Side-chain changes in an antibody Fv designed against a Neobacillus cupin domain-containing protein

Target, a cupin domain-containing protein from Neobacillus: MTAVPLLFLPGQKLPAHKHPGAEVYLFVVSGNGTMIIDGKETEVTETDVIHTSDEEELSFANTSSDRVSLYVVLNKLSNKKI

Starting Fv, numbered sequentially along each of VH and VL: VH: QVQLQESGPGLVKPSETLSLTCTVSGGSISDSNVFWGWIRQPPGKGLEWIGSIYYSGSTYYNPSLKSRVTISVDTSKNQFSLKMNSMTAADTAVYYCARDGIRSEYGGAPVSLPAFDYWGQGTLVTVSS VL: QSALTQPPSVSGAPGQRVAISCTGSSANGGVFSYVHWYQQLPRTAPKLLIYGNNKRPSGVPDRFSGSQSGTSASLVITGLQPEDEADYFCQSLELRLSADVFGTGTKVTVL

This is the structural model for those sequences.
């Protein structure tokens, strides 16, 4: 597992991307913003946990006027040949 | 090159309010990628974060000091300020202002790593009757 | 209450390696972000030495290095020089409260 703390100032964004071979658990530690998964927007706030598969495209925007802190855990999927 | 300079009185009486100003030069305080912070250091002791402010006015404070601290920003003067009420001898310290905002990248996009990359020279504030 | 604990002092002879630990404890389910390190020479302001656990700002020699594992971070100075005698502080943002925390500080003495 790999954990990445991310801090977003107002208006900062995480561009759309995938995590090949890994599932993602994204914890909203503080603040609020807009999460986009395969084009679907969801408003997220502190205490929310978002999960994405390795096939889903993820982006995020700090649409608030305050800091947003995310804690992103990448769980590498087993080397599956199925 | 960004520079920060603290100004204000060096002597404050017990129970009175400390008022300090930090002047930013060589860059704009209206930087969307940084916060502006106050840190103090009692003589011979460690560093204590007091609080930080974004140029829009959003603030964060050390929970142990929050009840008596106010940080404000004046973008027209390129300055931010500290007020601390009810000063006691325990508040005697060197007071620093600093920029909080080294930038990094994640997935090719800029993100903030909150680190104090530029500091003022510090100003000693003594609380004495 | 969140804290970053460092040894009060470490020492080494010129040319030796010293390591400074920074061990975090966070209150009430908080977590720390990346660890940063500052050097404070006598009677001067702190200077950013390492950021993002292990990155050096321009002008910082490569004999300074940082790492992080679990709740602990480490600053390593190799090839210790007399000018490295200073106080060293770690710092991190506690993400839940958006509150900066400085470590307790370590005096490095060059023998």

All structures and outcomes described here were predicted by computation, and none was measured experimentally.

The first mutant carried arginine in place of VH Phe35 in CDR-H1 and phenylalanine in place of VH Tyr106 in CDR-H3. Phe35 had rested against target Leu9 and Arg67, while Tyr106 had contacted target Val4, Leu6 and Leu14 and hydrogen-bonded to His19. The mutant was predicted to bind much worse than the starting design, and no reliable complex was obtained. Charge repulsion from Arg67 or loss of the tyrosine hydroxyl could have been responsible, but the two changes were not tested separately.

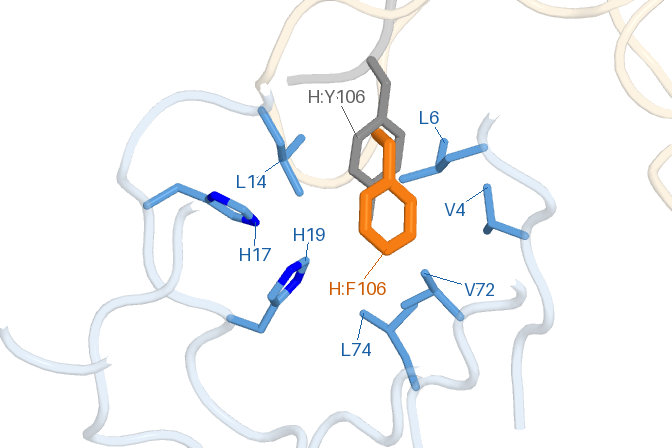
Phenylalanine in place of VH Tyr106 with target Val4, Leu6, Leu14 and His19, showing the old side chain in gray, the new one in orange and target residues in blue. Only one of the repeated predictions is pictured each time, with dashes for its possible hydrogen bonds; the text follows the consensus of the predictions, so the two can differ.

Glutamate was introduced in place of VH Asp100, a CDR-H3 residue that formed a salt bridge with target Arg67. Predicted affinity increased greatly, and this mutant became the current lead. The salt bridge persisted, VH Tyr106 gained contacts with target Phe8 and the Leu7 backbone, and VH Val111 reached target Gln12, although VL Ser33 left target Pro5. The longer side chain may have let the charges pair while the loop settled more favorably.

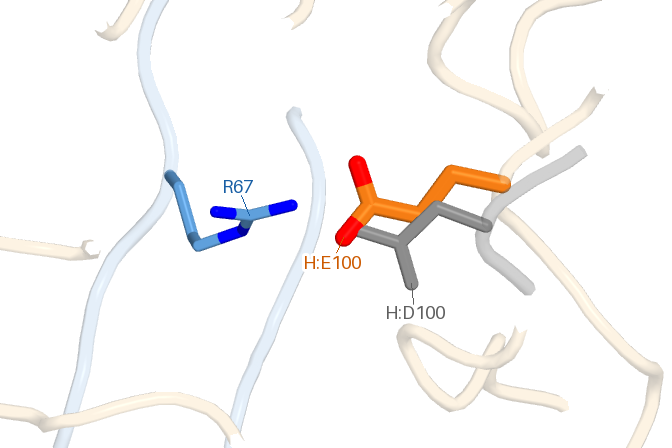
Glutamate in place of VH Asp100, with target Arg67.

Two further CDR-H3 changes were combined: aspartate in place of VH Ser112 and leucine in place of VH Pro114. The serine had touched target Leu9 and hydrogen-bonded to Gln12, and the proline had lain against target Leu7. The pair was predicted to weaken binding relative to the current lead. Both positions kept their contacts and Asp112 also reached Leu7, but VH Tyr106 lost its contacts with target Leu6, Leu7 and Phe8. Either change might have disturbed the loop.

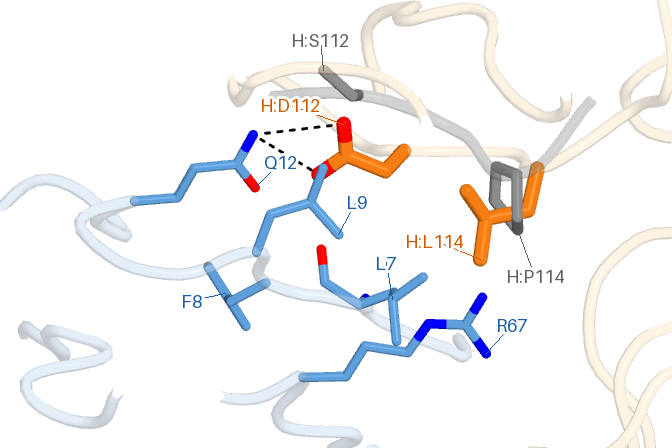
Aspartate in place of VH Ser112 and leucine in place of VH Pro114, with target Leu7, Leu9, Gln12 and Arg67.

Alanine in place of VH Ser112 altered only the neighbor of target Leu9 and Gln12. The modelled interface deteriorated sharply. Ala112 contacted Leu7 and Leu9 and made a backbone hydrogen bond with Leu7, but the bond to Gln12 was gone, as were the contacts that VH Tyr106 and Val111 had gained with Glu100. The serine may have helped to position the loop.

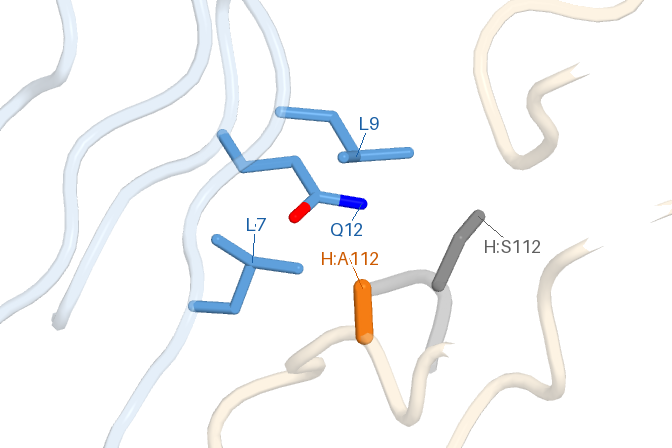
Alanine in place of VH Ser112, with target Leu7, Leu9 and Gln12.

Phenylalanine was tested in place of VH Ala109, a CDR-H3 residue in contact with target Pro15. This mutant was predicted to bind better and became the current lead, retaining Glu100. The ring spanned Pro15 and His17, probably covering loop surface that a methyl group could not reach. Elsewhere, VH Tyr54 gained target Leu9 and VH Asn33 bonded to target Gln12, while CDR-H3 withdrew from target Phe8.

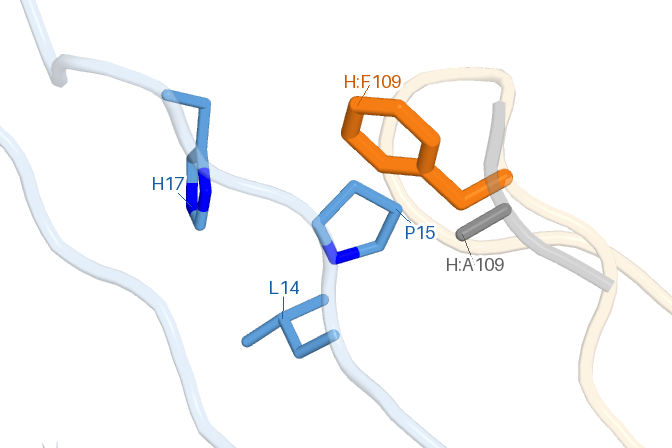
Phenylalanine in place of VH Ala109, with target Leu14, Pro15 and His17, and the old binder superimposed on the new pose.

In CDR-L3, aspartate was introduced in place of VL Ser98, which had hydrogen-bonded to target Arg67. Predicted affinity fell steeply. Asp98 formed a salt bridge with Arg67, but VH Glu100 lost its own, and VL Leu95 lost its backbone bond to target Ser30. The new carboxylate appeared to compete for the arginine at the expense of a better-placed partner.

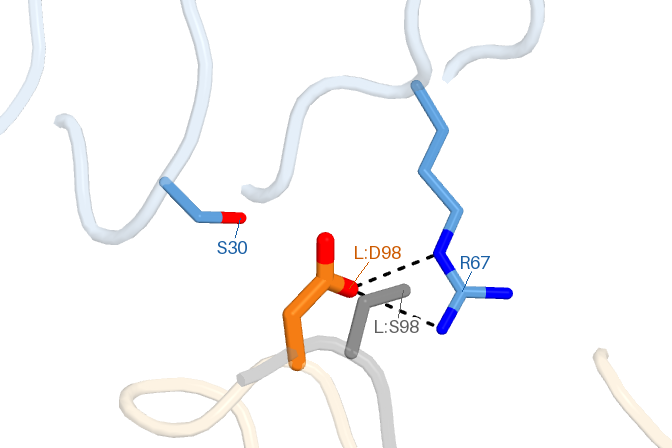
Aspartate in place of VL Ser98, with target Ser30 and Arg67.

Another mutant had proline in place of VH Ser112, which in the current lead only grazed target Leu7. The change was predicted to weaken binding considerably. Pro112 contacted target Leu7, Leu9 and Gln12, while VH Phe109 slipped off target His17. Every mutant altered at 112 had fared worse, even though the serine now made little contact, which suggested a role in loop shape.

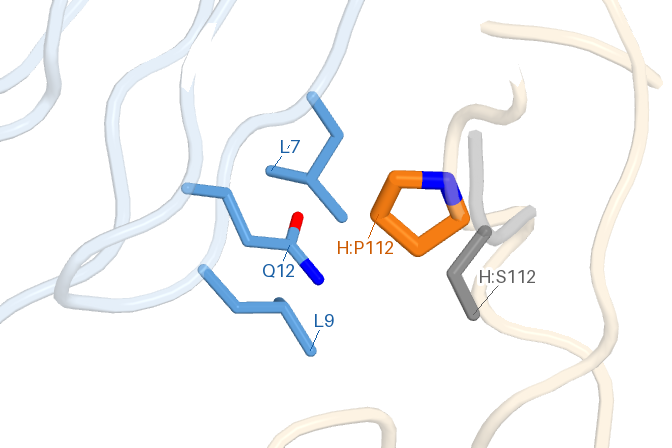
Proline in place of VH Ser112, with target Leu7, Leu9 and Gln12.

In CDR-H2, glutamine was tested in place of VH Tyr54, whose side chain covered target Leu9 and Pro10. The modelled interface deteriorated. Gln54 kept only the Pro10 contact, presumably because a slim polar side chain covered this nonpolar patch less well than an aromatic ring.

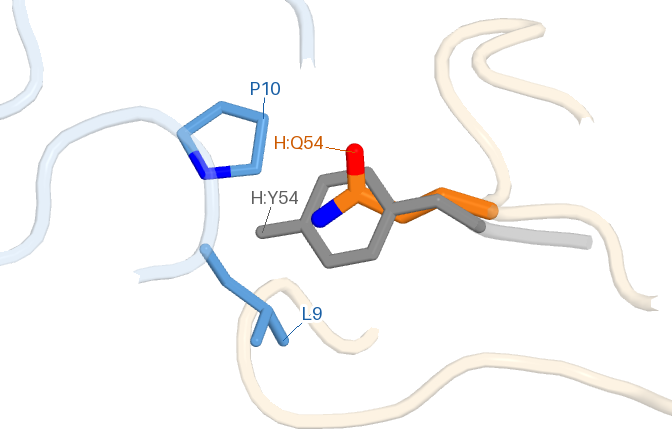
Glutamine in place of VH Tyr54, with target Leu9 and Pro10.

Tyrosine in place of VL Leu93 enlarged a CDR-L3 residue that sat against target Leu7. The mutant was predicted to bind far worse, and its position on the target was uncertain. The rigid ring may have fitted poorly into a space suited to leucine, although no dependable contacts were available to show this.

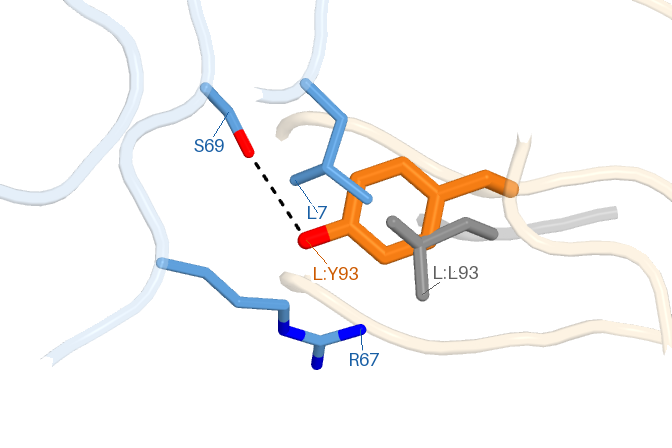
Tyrosine in place of VL Leu93, with target Leu7, Arg67 and Ser69.

Glutamate was then tried in place of VH Tyr54, the ring over target Leu9 and Pro10. Predicted affinity decreased greatly, and the complex could not be modelled with confidence. The larger loss than with glutamine was consistent with an added cost for placing a charge against nonpolar residues.

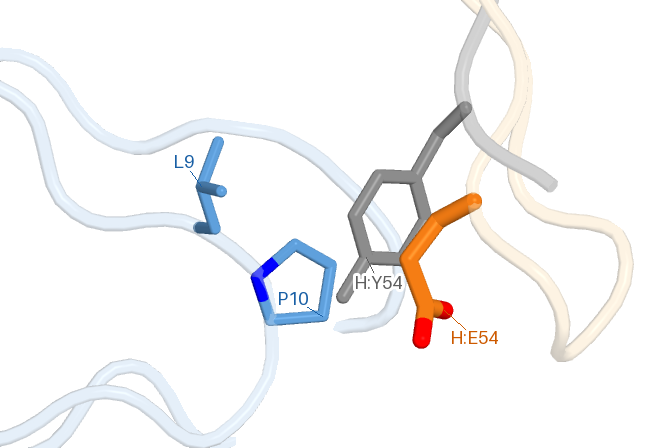
Glutamate in place of VH Tyr54, with target Leu9 and Pro10.

Also in CDR-H2, phenylalanine was introduced in place of VH Tyr60, which lay along target Arg67 and hydrogen-bonded to its backbone. This was predicted to weaken binding severely, and no trustworthy binding pose emerged. Since only a hydroxyl had been removed, its hydrogen bond was probably important.

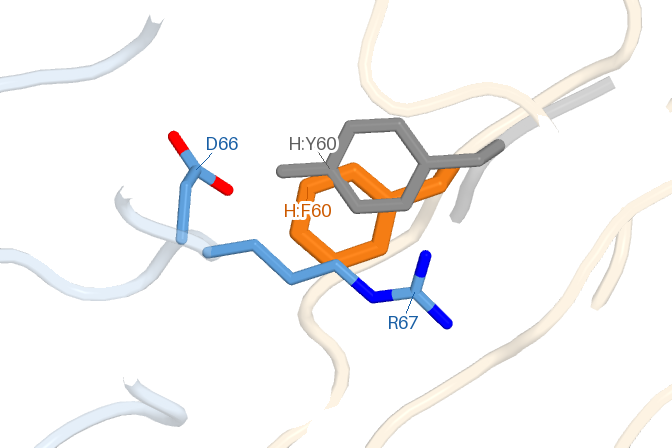
Phenylalanine in place of VH Tyr60, with target Asp66 and Arg67.

A double mutant combined glutamate in place of VH Phe35 with tyrosine in place of VH Gly107 in CDR-H3. Phe35 had contacted target Leu9 and Arg67, whereas Gly107 had no consistent partner. The modelled interface improved, and both changes joined Glu100 and Phe109 in the current lead. Glu35 kept the Leu9 contact and formed a salt bridge with Arg67 without displacing Glu100. Tyr107 reached target His19 and Leu74, and VL Ser98 added a backbone bond to Arg67. Charge pairing and extra aromatic coverage were both plausible sources of the gain, but their shares were unresolved.

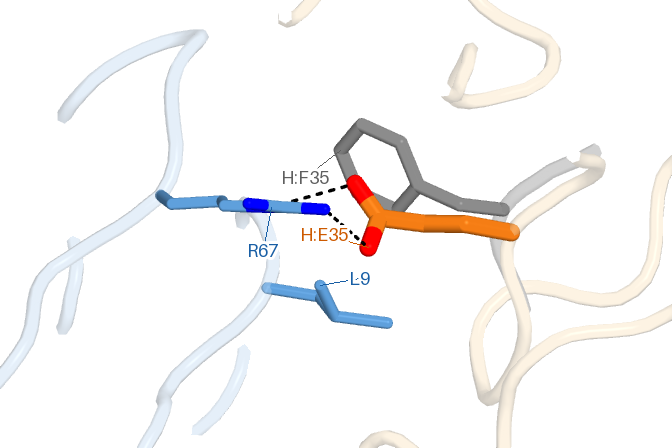
Glutamate in place of VH Phe35, with target Leu9 and Arg67.

Methionine was tested in place of VL Arg96, a CDR-L3 residue that only brushed target Val29 and Ser30. Predicted affinity was essentially unchanged, and the current lead was kept. Met96 settled against Val29, but this apparently peripheral contact added little.

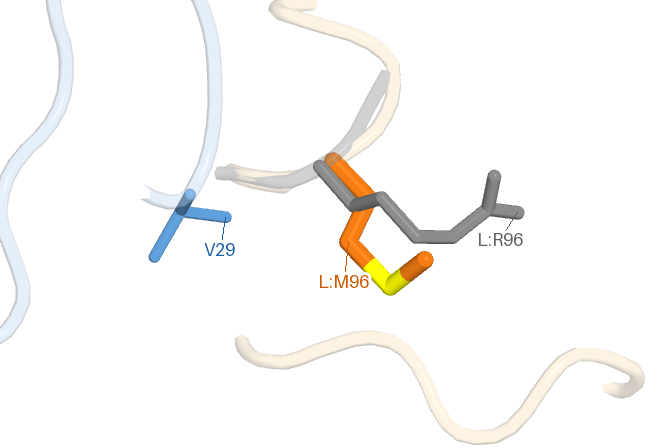
Methionine in place of VL Arg96, with target Val29.

Arginine in place of VH Ser58 altered a CDR-H2 residue that hydrogen-bonded to target Asp66. The mutant was predicted to bind about as well as the current lead and was not adopted. Arg58 formed a salt bridge with Asp66, and VH Tyr60 gained a hydrogen bond to the same residue. The cost of desolvating and ordering a long charged side chain may have offset these gains.

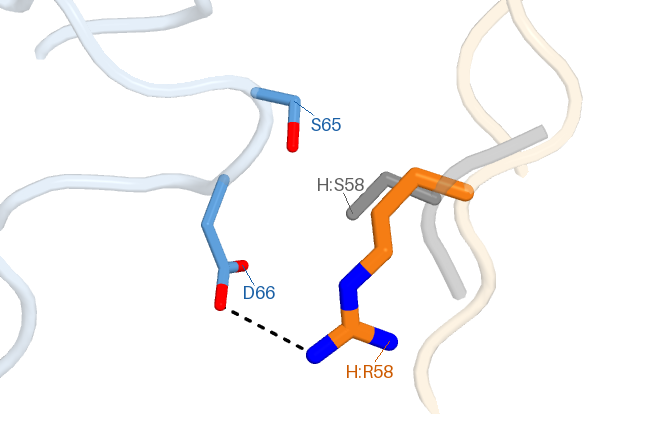
Arginine in place of VH Ser58, with target Ser65 and Asp66.

Aspartate in place of VH Tyr54 was paired with leucine in place of VH Tyr60. These tyrosines had contacted target Leu9 and Pro10, and target Arg67, respectively. The modelled interface deteriorated markedly. Asp54 scarcely reached target Pro10 and Ser65, and Leu60 touched Arg67 without hydrogen-bonding to it. VL Ser98 also lost its backbone bond to Arg67. Both changes resembled earlier unfavorable ones, so either or both could have contributed.

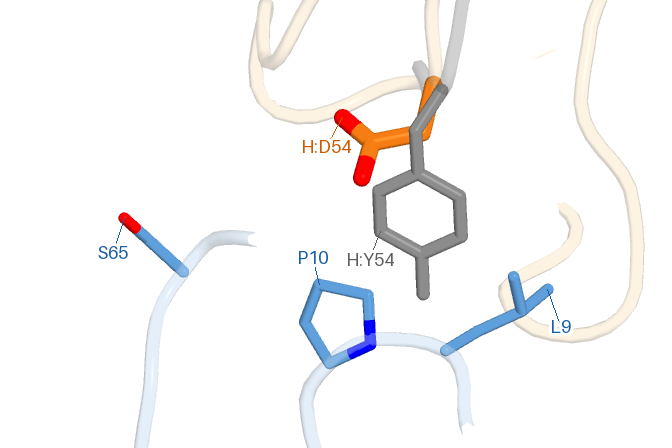
Aspartate in place of VH Tyr54, with target Leu9, Pro10 and Ser65.

Aspartate in place of VH Ser52, a CDR-H2 residue at the fringe of target Arg67, was combined with tyrosine in place of VL Leu93, the neighbor of target Leu7. A large decrease in affinity was predicted. Asp52 formed a salt bridge with Arg67, and Tyr93 kept the Leu7 contact while hydrogen-bonding to Arg67, but VL Leu95 lost its backbone bond to target Ser30. Crowding around the arginine was a possible cause. Tyr93 had already been unfavorable alone, so the effect of Asp52 remained unknown.

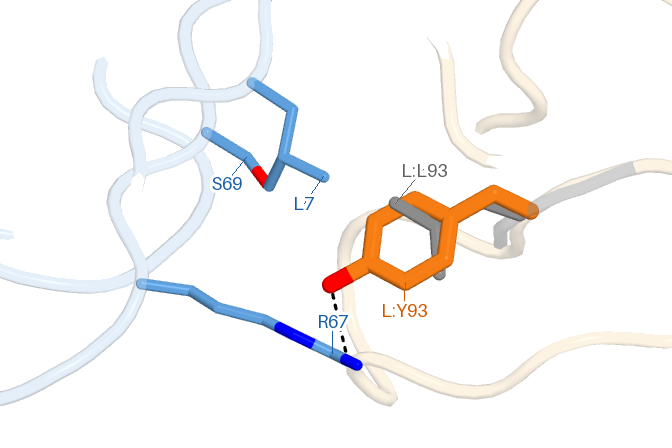
Tyrosine in place of VL Leu93, with target Leu7, Arg67 and Ser69.

Serine was introduced in place of VH Tyr60, which flanked target Arg67 and bonded to its backbone. The modelled interface held roughly steady, and the current lead was retained. Ser60 still touched and hydrogen-bonded to Arg67, and VL Asp100 gained a salt bridge with it, while VH Asn33 lost its bond to target Gln12. Set beside the phenylalanine and leucine mutants, this suggested that a hydroxyl mattered more here than a ring, although the new salt bridge may have compensated.

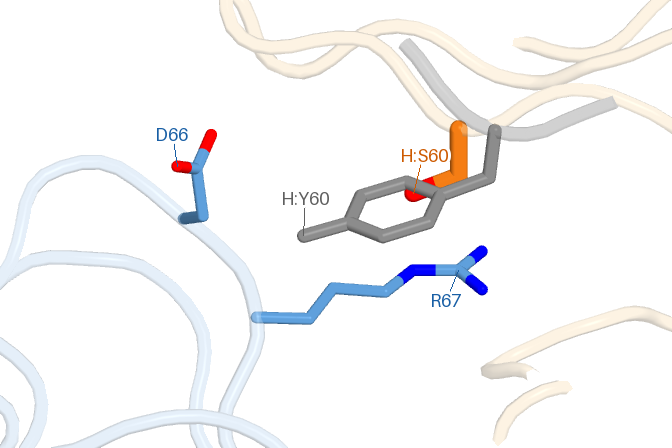
Serine in place of VH Tyr60, with target Asp66 and Arg67.

The best design overall carried four VH changes: glutamate in place of Phe35, glutamate in place of Asp100, tyrosine in place of Gly107 and phenylalanine in place of Ala109. Its interface was modelled with confidence, and it was predicted to bind much better than the starting Fv.

Final Fv: VH: QVQLQESGPGLVKPSETLSLTCTVSGGSISDSNVEWGWIRQPPGKGLEWIGSIYYSGSTYYNPSLKSRVTISVDTSKNQFSLKMNSMTAADTAVYYCAREGIRSEYYGFPVSLPAFDYWGQGTLVTVSS VL: QSALTQPPSVSGAPGQRVAISCTGSSANGGVFSYVHWYQQLPRTAPKLLIYGNNKRPSGVPDRFSGSQSGTSASLVITGLQPEDEADYFCQSLELRLSADVFGTGTKVTVL

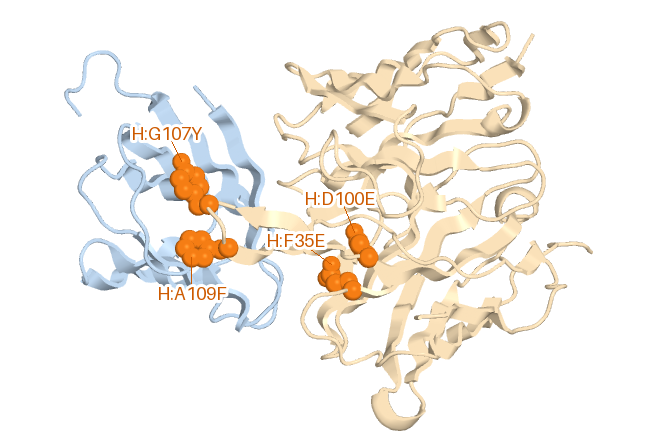
The whole final complex, with the target in pale blue, the Fv in pale orange and the side chains that differ from the start as orange spheres.

The predictions favored a binder that met target Arg67 with well-placed acidic and hydroxyl groups: glutamate at VH 100, tyrosine or serine at VH 60, and serine at VL 98. They also favored aromatic coverage of the target's nonpolar and histidine-bearing surfaces, with VH Tyr54 over Leu9 and Pro10, and VH Phe109 over Leu14, Pro15 and His17. VH Glu35 at Arg67 and VH Tyr107 at His19 and Leu74 were supported only as a pair. VH Tyr106 on target Val4, Leu6, Leu14 and His19 was a major contact but was never changed alone, while target Leu7 was best served, among the mutants tested, by VL Leu93 and VH Pro114.

The predictions argued against replacing VH Ser112, putting glutamine or an acid at VH 54, using a side chain without a hydroxyl at VH 60, or enlarging VL 93 to tyrosine. Additional contacts were not sufficient in themselves: those from VH 58 and VL 96 brought no predicted gain, and an acid at VL 98 was strongly disfavored, apparently because it drew target Arg67 away from VH Glu100.